The target is a YCII-related domain-containing protein from Spirosoma.

Target sequence: MKYVIHAYDHPASLDRRMAVRPAHLDYVRQLKANGQFILGGALLDPDGQMIGSMLMLELESDEQLRQYLLTDPYIVERVWDRIDVKPFRQADV

Starting nanobody, numbered sequentially like the target: QVQLVESGGGLVQAGGSLRLSCTASGRIFSNADMAWFRQAPGKEREFLATVFWLSGNKYYMDSVKGRFTISRDKGKNTVYLQMDSLKPEDTAVYYCTALEFRDRVLFYWGQGTQVTVSS

Every structure here is computed, and every effect rests on how a model scores the predicted interface, with nothing measured.

## Round 1: positions 59 and 99

We begin with two edits to the binder: Y to K at position 59 in CDR2, and L to R at position 99 in CDR3. Y59 rests against the target's Q67, and L99 against its L69 and L70, all on one helix.

The variant ranks lower, and the model cannot place it confidently. A charged arginine would be a poor partner for leucines, though losing the tyrosine could matter too. The starting design remains our template, the design on which the next edits are made.

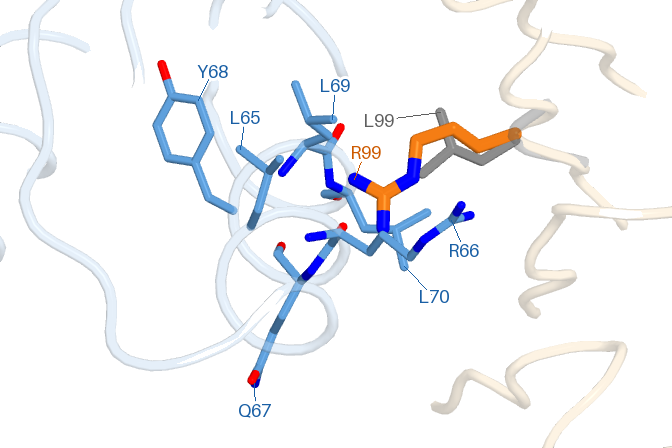
L to R at position 99, with the variant laid onto the earlier pose: old side chain gray, new one orange, and target residues L65 to L70 blue. Each close-up shows one of several predicted models, with close polar atoms joined by dashes; the text follows the consensus of the predictions, so the two can differ.

## Round 2: position 52

Next is F to W at position 52, where the CDR2 phenylalanine lies against the target's E63 and R66.

The edit is predicted to be damaging, and no reliable pose emerges. Perhaps the larger ring does not fit against this stretch of helix. We keep F52.

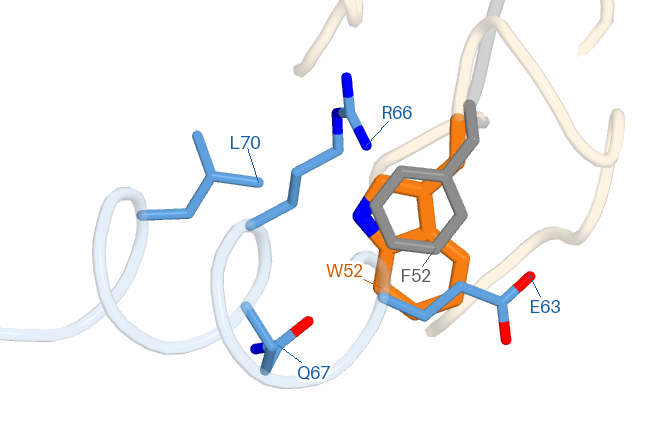
F to W at position 52, beside target E63, R66, Q67 and L70.

## Round 3: position 33

In CDR1 we try D to S at position 33. The aspartate sits against the target's R66 and forms a salt bridge with it.

The change is predicted to be tolerated, with no real gain. Serine only grazes R66, but the binder's N31 gains a backbone hydrogen bond to that arginine, while its F37 and E44 meet target L70 and E77. These contacts may offset the lost bridge. The template keeps D33.

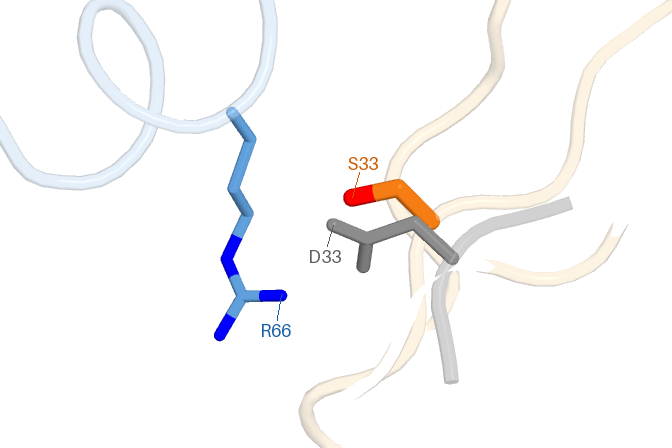
D to S at position 33, with target R66.

## Round 4: position 104

Now comes R to I at position 104 in CDR3. This arginine leans on R82, on a target strand, bringing positive charges close together.

By the model, the variant is more likely to bind. Isoleucine still lies against R82, so the likely benefit is contact without repulsion: the aliphatic part of an arginine can pair well with a hydrophobic neighbor. This becomes the template.

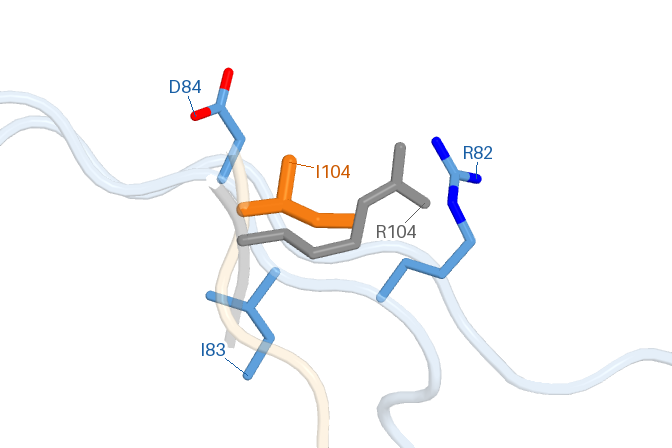
R to I at position 104, beside target R82, I83 and D84.

## Round 5: position 54

The edit is L to T at position 54, a CDR2 residue with no consistent target contact.

The ranking is essentially unchanged. Threonine also stays clear of the target, which probably explains the indifference. We leave L54 in place.

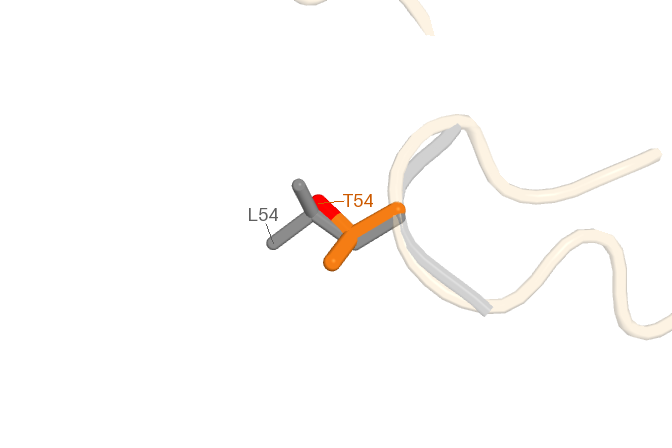
L to T at position 54, with no target residue near enough to draw.

## Round 6: positions 99 and 107

Here we combine L to I at position 99 with F to W at position 107. In the template, L99 touches the target's L70, and F107 nestles against its I75 and I83.

The pair is inferior by the score, and its placement is uncertain. Both residues remain hydrophobic, so shape may be the problem, through either earlier branching at 99 or extra bulk at 107. Neither edit is kept.

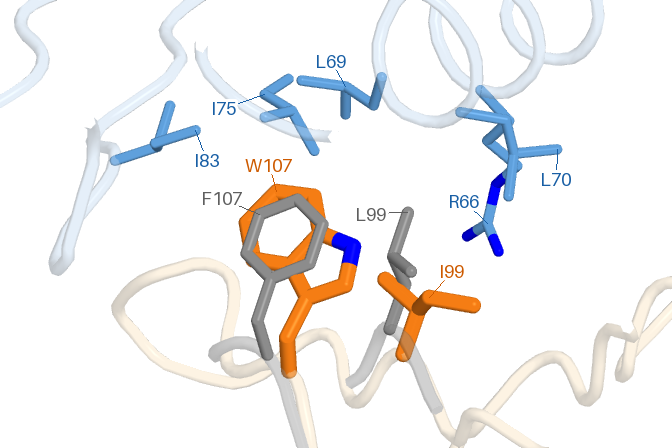
F to W at position 107 and L to I at position 99, with target R66, L69, L70, I75 and I83.

## Round 7: position 57

Back in CDR2, we make N to Y at position 57. The asparagine forms a hydrogen bond with the target's E63.

This variant is less likely to bind, by the model, which finds no dependable pose. A compact amide can donate a hydrogen bond to a nearby carboxylate, whereas tyrosine's hydroxyl probably reaches too far. N57 stays.

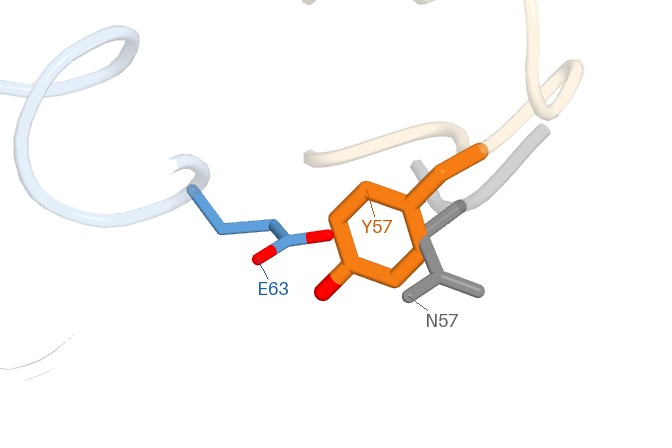
N to Y at position 57, with target E63.

## Round 8: positions 99, 101 and 107

Three CDR3 edits come together: L to A at position 99, F to W at position 101, and F to Y at position 107. On the target, L99 contacts L70, F101 contacts R66 and L69, and F107 contacts I75 and I83.

The combination ranks far lower. With no trustworthy pose and so much of the hydrophobic surface reshaped at once, we cannot blame any single edit. The template is unchanged.

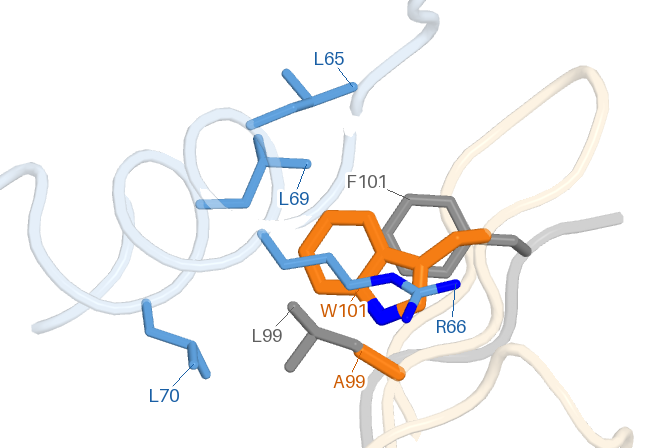
F to W at position 101 and L to A at position 99, with target L65, R66, L69 and L70.

## Round 9: position 52

We now try F to H at position 52, replacing the ring that lies on the target's E63 and R66.

The prediction is severely damaging, with no convincing complex. Histidine is smaller and more polar, and the larger tryptophan also lost ground, so this spot seems to suit phenylalanine's particular size and nonpolar face. We retain it.

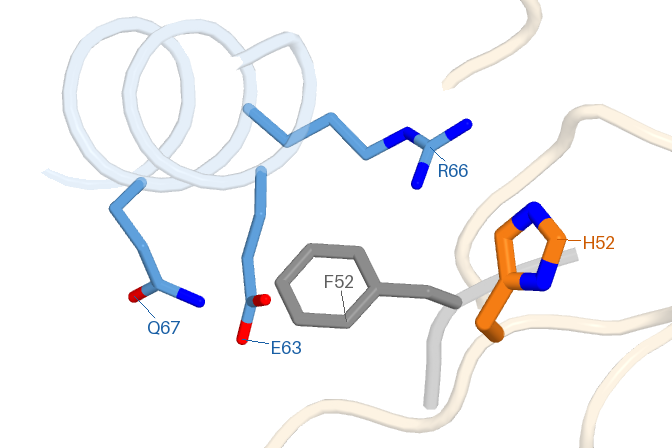
F to H at position 52, beside target E63, R66 and Q67.

## Round 10: positions 57, 104 and 107

The edits are N to I at position 57, I to V at position 104, and F to N at position 107. The original residues respectively hydrogen-bond to the target's E63, rest on R82, and cover I75 and I83.

By the score, the result is far inferior, and the model settles on no clear pose. Removing a hydrogen-bond donor beside a glutamate could hurt, as could putting an amide against isoleucines or shortening residue 104. We cannot separate these effects, and all three edits are dropped.

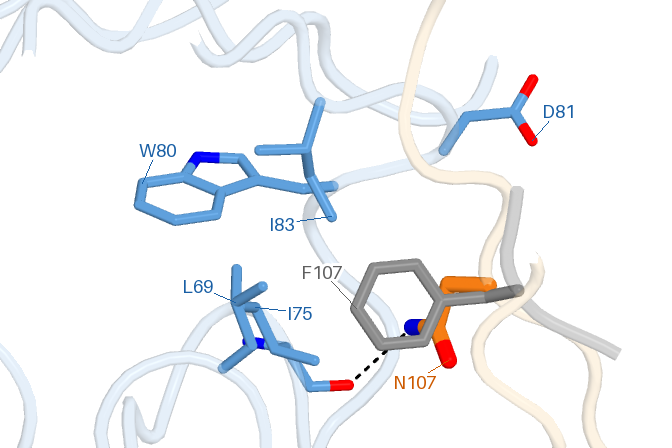
F to N at position 107, with target L69, I75, W80, D81 and I83.

## Round 11: positions 31 and 55

We pair N to Y at position 31 with S to F at position 55. In the template, N31 hydrogen-bonds to the target's R66, and S55 to its E63.

The model finds this variant much less likely to bind and cannot dock it reliably. Both edits replace a small polar residue with a large ring, plausibly disrupting hydrogen bonds and crowding the helix. The template stands.

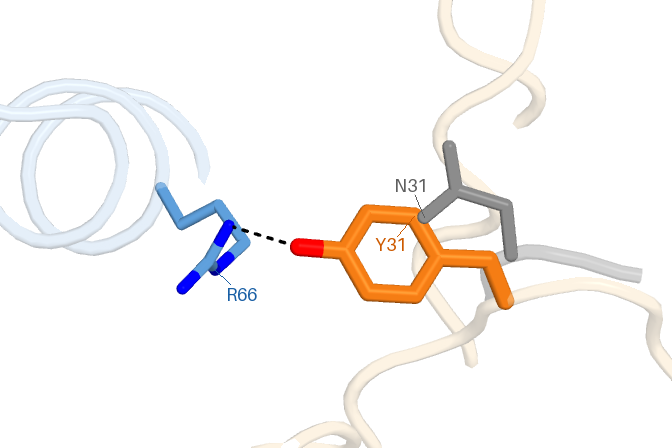
N to Y at position 31, with target R66.

## Round 12: positions 31, 58 and 101

This round brings N to T at position 31, K to T at position 58, and F to V at position 101. N31 bonds to the target's R66, K58 has no regular partner, and F101 lies on R66 and L69.

Together they rank about level with the template. Neither threonine holds a contact, while valine still reaches R66 and L69. Elsewhere, binder D103 gains a backbone hydrogen bond to target K86, and E44 meets target E77. Binder W109 and R45 both leave target R78, giving up a contact but easing a like-charge pairing. Gains and losses may cancel, and nothing is carried forward.

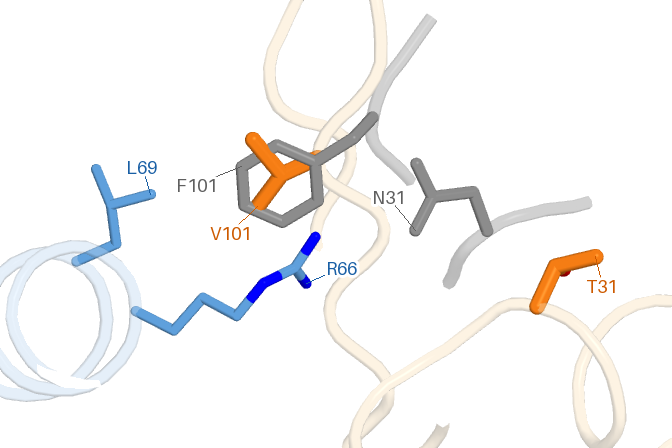
F to V at position 101 and N to T at position 31, with target R66 and L69.

## Round 13: position 101

Now F to V at position 101 is made alone, removing the ring that rests on the target's R66 and L69.

On its own, the edit ranks lower and leaves the pose in doubt. Valine probably covers too little of the helix. The accompanying edits in round 12 apparently compensated, though the contacts do not make clear how. We keep the template.

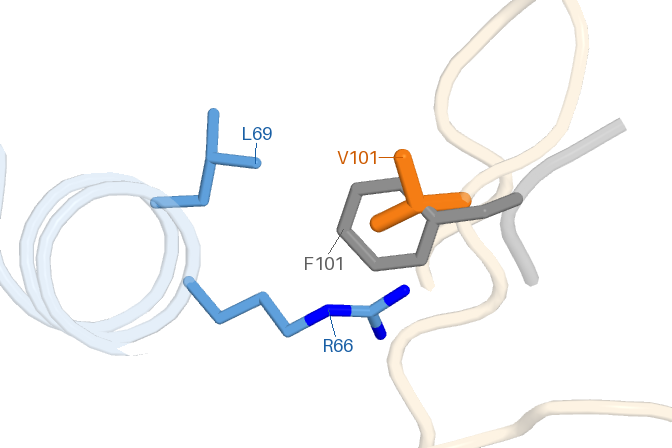
F to V at position 101, with target R66 and L69.

## Round 14: positions 54 and 101

We combine L to T at position 54 with F to W at position 101. L54 has no lasting contact, while F101 sits on the target's R66 and L69.

The pair is predicted to be advantageous. Tryptophan keeps those contacts and extends to target L65 and V85, spanning helix and strand, and binder T50 gains a hydrogen bond to target Q67. T54 stays off the interface and was neutral alone on this template, so the broader ring is the likely source of the gain. Both edits enter the template.

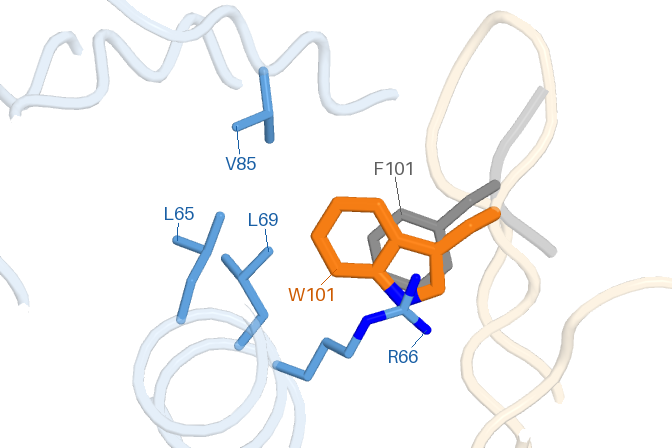
F to W at position 101, among target L65, R66, L69 and V85.

## Round 15: positions 102 and 107

The edits are R to G at position 102 and F to Y at position 107. R102 has no persistent target contact, and F107 now touches the target's L70 and I75.

This design is superior by the score. Tyrosine lies against target I75, R78 and W80 and hydrogen-bonds to the W80 backbone. The binder's F37, F47 and N57 also gain packing on target T71, Q67 and E63, respectively. The hydroxyl may anchor the ring, but G102, though it makes no contact, could help by changing the loop's flexibility or charge. We carry both forward without dividing the credit.

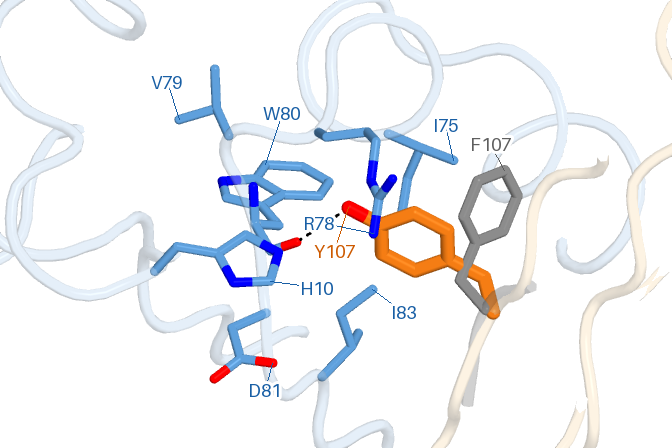
F to Y at position 107, with target residues including I75, R78, W80 and I83.

## Round 16: positions 55, 57 and 105

Next come S to G at position 55, N to F at position 57, and V to I at position 105. S55 and N57 both hydrogen-bond to the target's E63. V105 lies against target I83, and their backbones share a hydrogen bond.

The variant falls far lower in the ranking. Glycine loses contact and phenylalanine merely brushes E63, while isoleucine preserves the backbone bond and also reaches target V85. Binder Y107 gains a bond to the target's L69 backbone, but N31, F37 and F47 lose contacts along the helix. Leaving E63 without these donors is the likeliest cause, though no edit is isolated. None is kept.

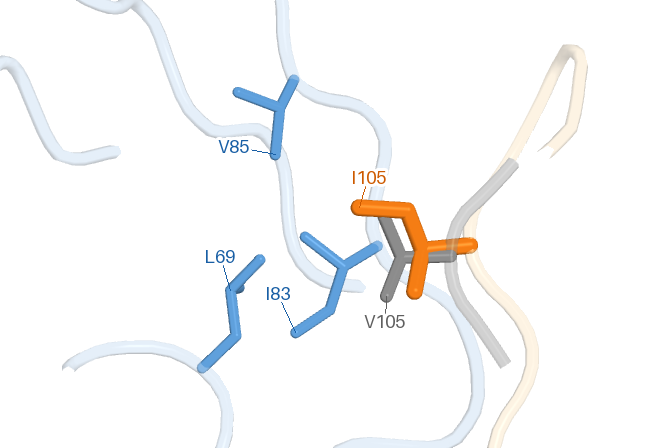
V to I at position 105, with target L69, I83 and V85.

## Round 17: position 58

We make K to T at position 58 by itself. This CDR2 lysine has no stable contact with the target.

The model predicts that it is tolerated, with no appreciable change. Threonine finds no partner either, suggesting that the position contributes little directly. The template keeps K58.

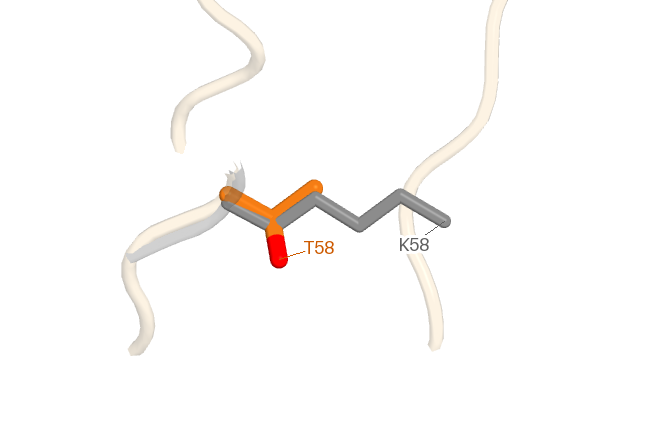
K to T at position 58, with no target residue close enough to show.

## Round 18: positions 35 and 55

The edits are A to G at position 35 and S to K at position 55. A35 lightly touches the target's L70, and S55 hydrogen-bonds to its E63.

They are predicted to be strongly damaging. Neither new residue holds a contact, and the binder's N31, F37 and F47 lose partners on the helix, with F47 shifting to target L70. Binder R45 also approaches the like-charged target R78. Lysine might seem a natural match for glutamate, but it forms no salt bridge, perhaps because it is too long here. Glycine could also destabilize the binder. We discard both.

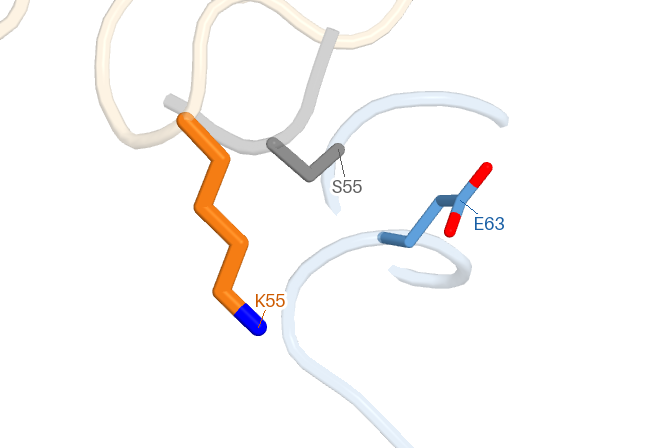
S to K at position 55, with target E63.

## Round 19: positions 53, 99 and 106

We combine W to T at position 53, L to A at position 99, and L to R at position 106. W53 and L106 have no consistent target contacts, while L99 rests on the target's L69 and L70.

By the model, this variant is more likely to bind. The new contacts are faint: T53 grazes target R66, A99 grazes L70, and R106 brushes D81 and R82. Elsewhere, binder F47 moves from target Q67 to L70, Y59 hydrogen-bonds to Q67, and R45 gains a backbone hydrogen bond to target E77. The N31 bond to R66 and the F37 contact with T71 disappear. The binder may be settling differently, but these contacts do not identify which edit helps. All three are kept.

Notice that A99, W101 and Y107 ranked far lower together in round 8. They now coexist, so their effect appears to depend on the surrounding sequence.

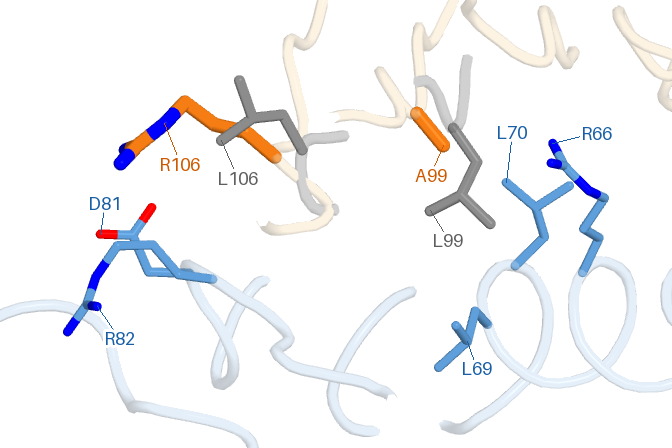
L to A at position 99 and L to R at position 106, with target R66, L69, L70, D81 and R82.

## What the predictions favor

The round 19 design is the best overall, ranking far higher than the start, with a confidently predicted interface. It carries T53, T54, A99, W101, G102, I104, R106 and Y107.

Final sequence: QVQLVESGGGLVQAGGSLRLSCTASGRIFSNADMAWFRQAPGKEREFLATVFTTSGNKYYMDSVKGRFTISRDKGKNTVYLQMDSLKPEDTAVYYCTAAEWGDIVRYYWGQGTQVTVSS

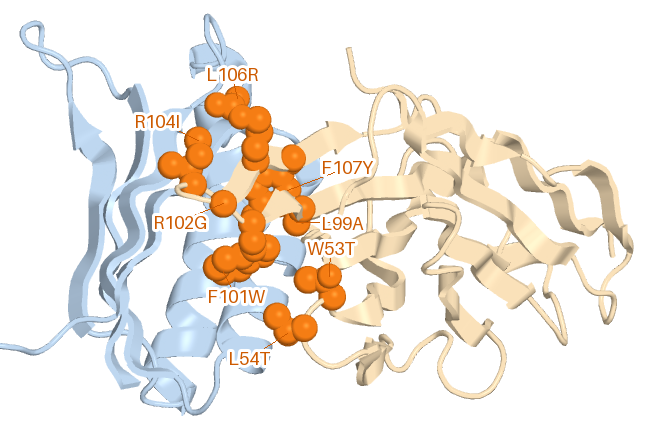
The final complex, with the target pale blue, the binder pale orange, and side chains that differ from the start as orange spheres.

Along the target's helix, the predictions favor small hydrogen-bond donors at binder positions 55 and 57, facing E63, and phenylalanine at 52 against E63, R66 and Q67. Binder Y59 bonds to Q67, and D33 pairs with R66, although that salt bridge appears dispensable. The target's L70 is covered by binder A35, F47 and T50, while framework residues F37, R45 and W109 gather around target V76.

In CDR3, the model favors aromatics: tryptophan at 101 across target L65, R66, L69 and V85, and tyrosine at 107 against L69, I75 and I83, its hydrogen bond now going to the L69 backbone. Along the target's strand, it favors uncharged, hydrophobic I104 beside R82, with V105 maintaining the backbone bond to I83.

The predictions argue against a positive charge at binder position 104, tryptophan or histidine at 52, and shrinking 101 on its own. Every variant replacing S55 or N57 ranks lower too, though mostly alongside other edits. Positions 54 and 58 appear permissive, while the preference at 99 seems to depend on the rest of the binder.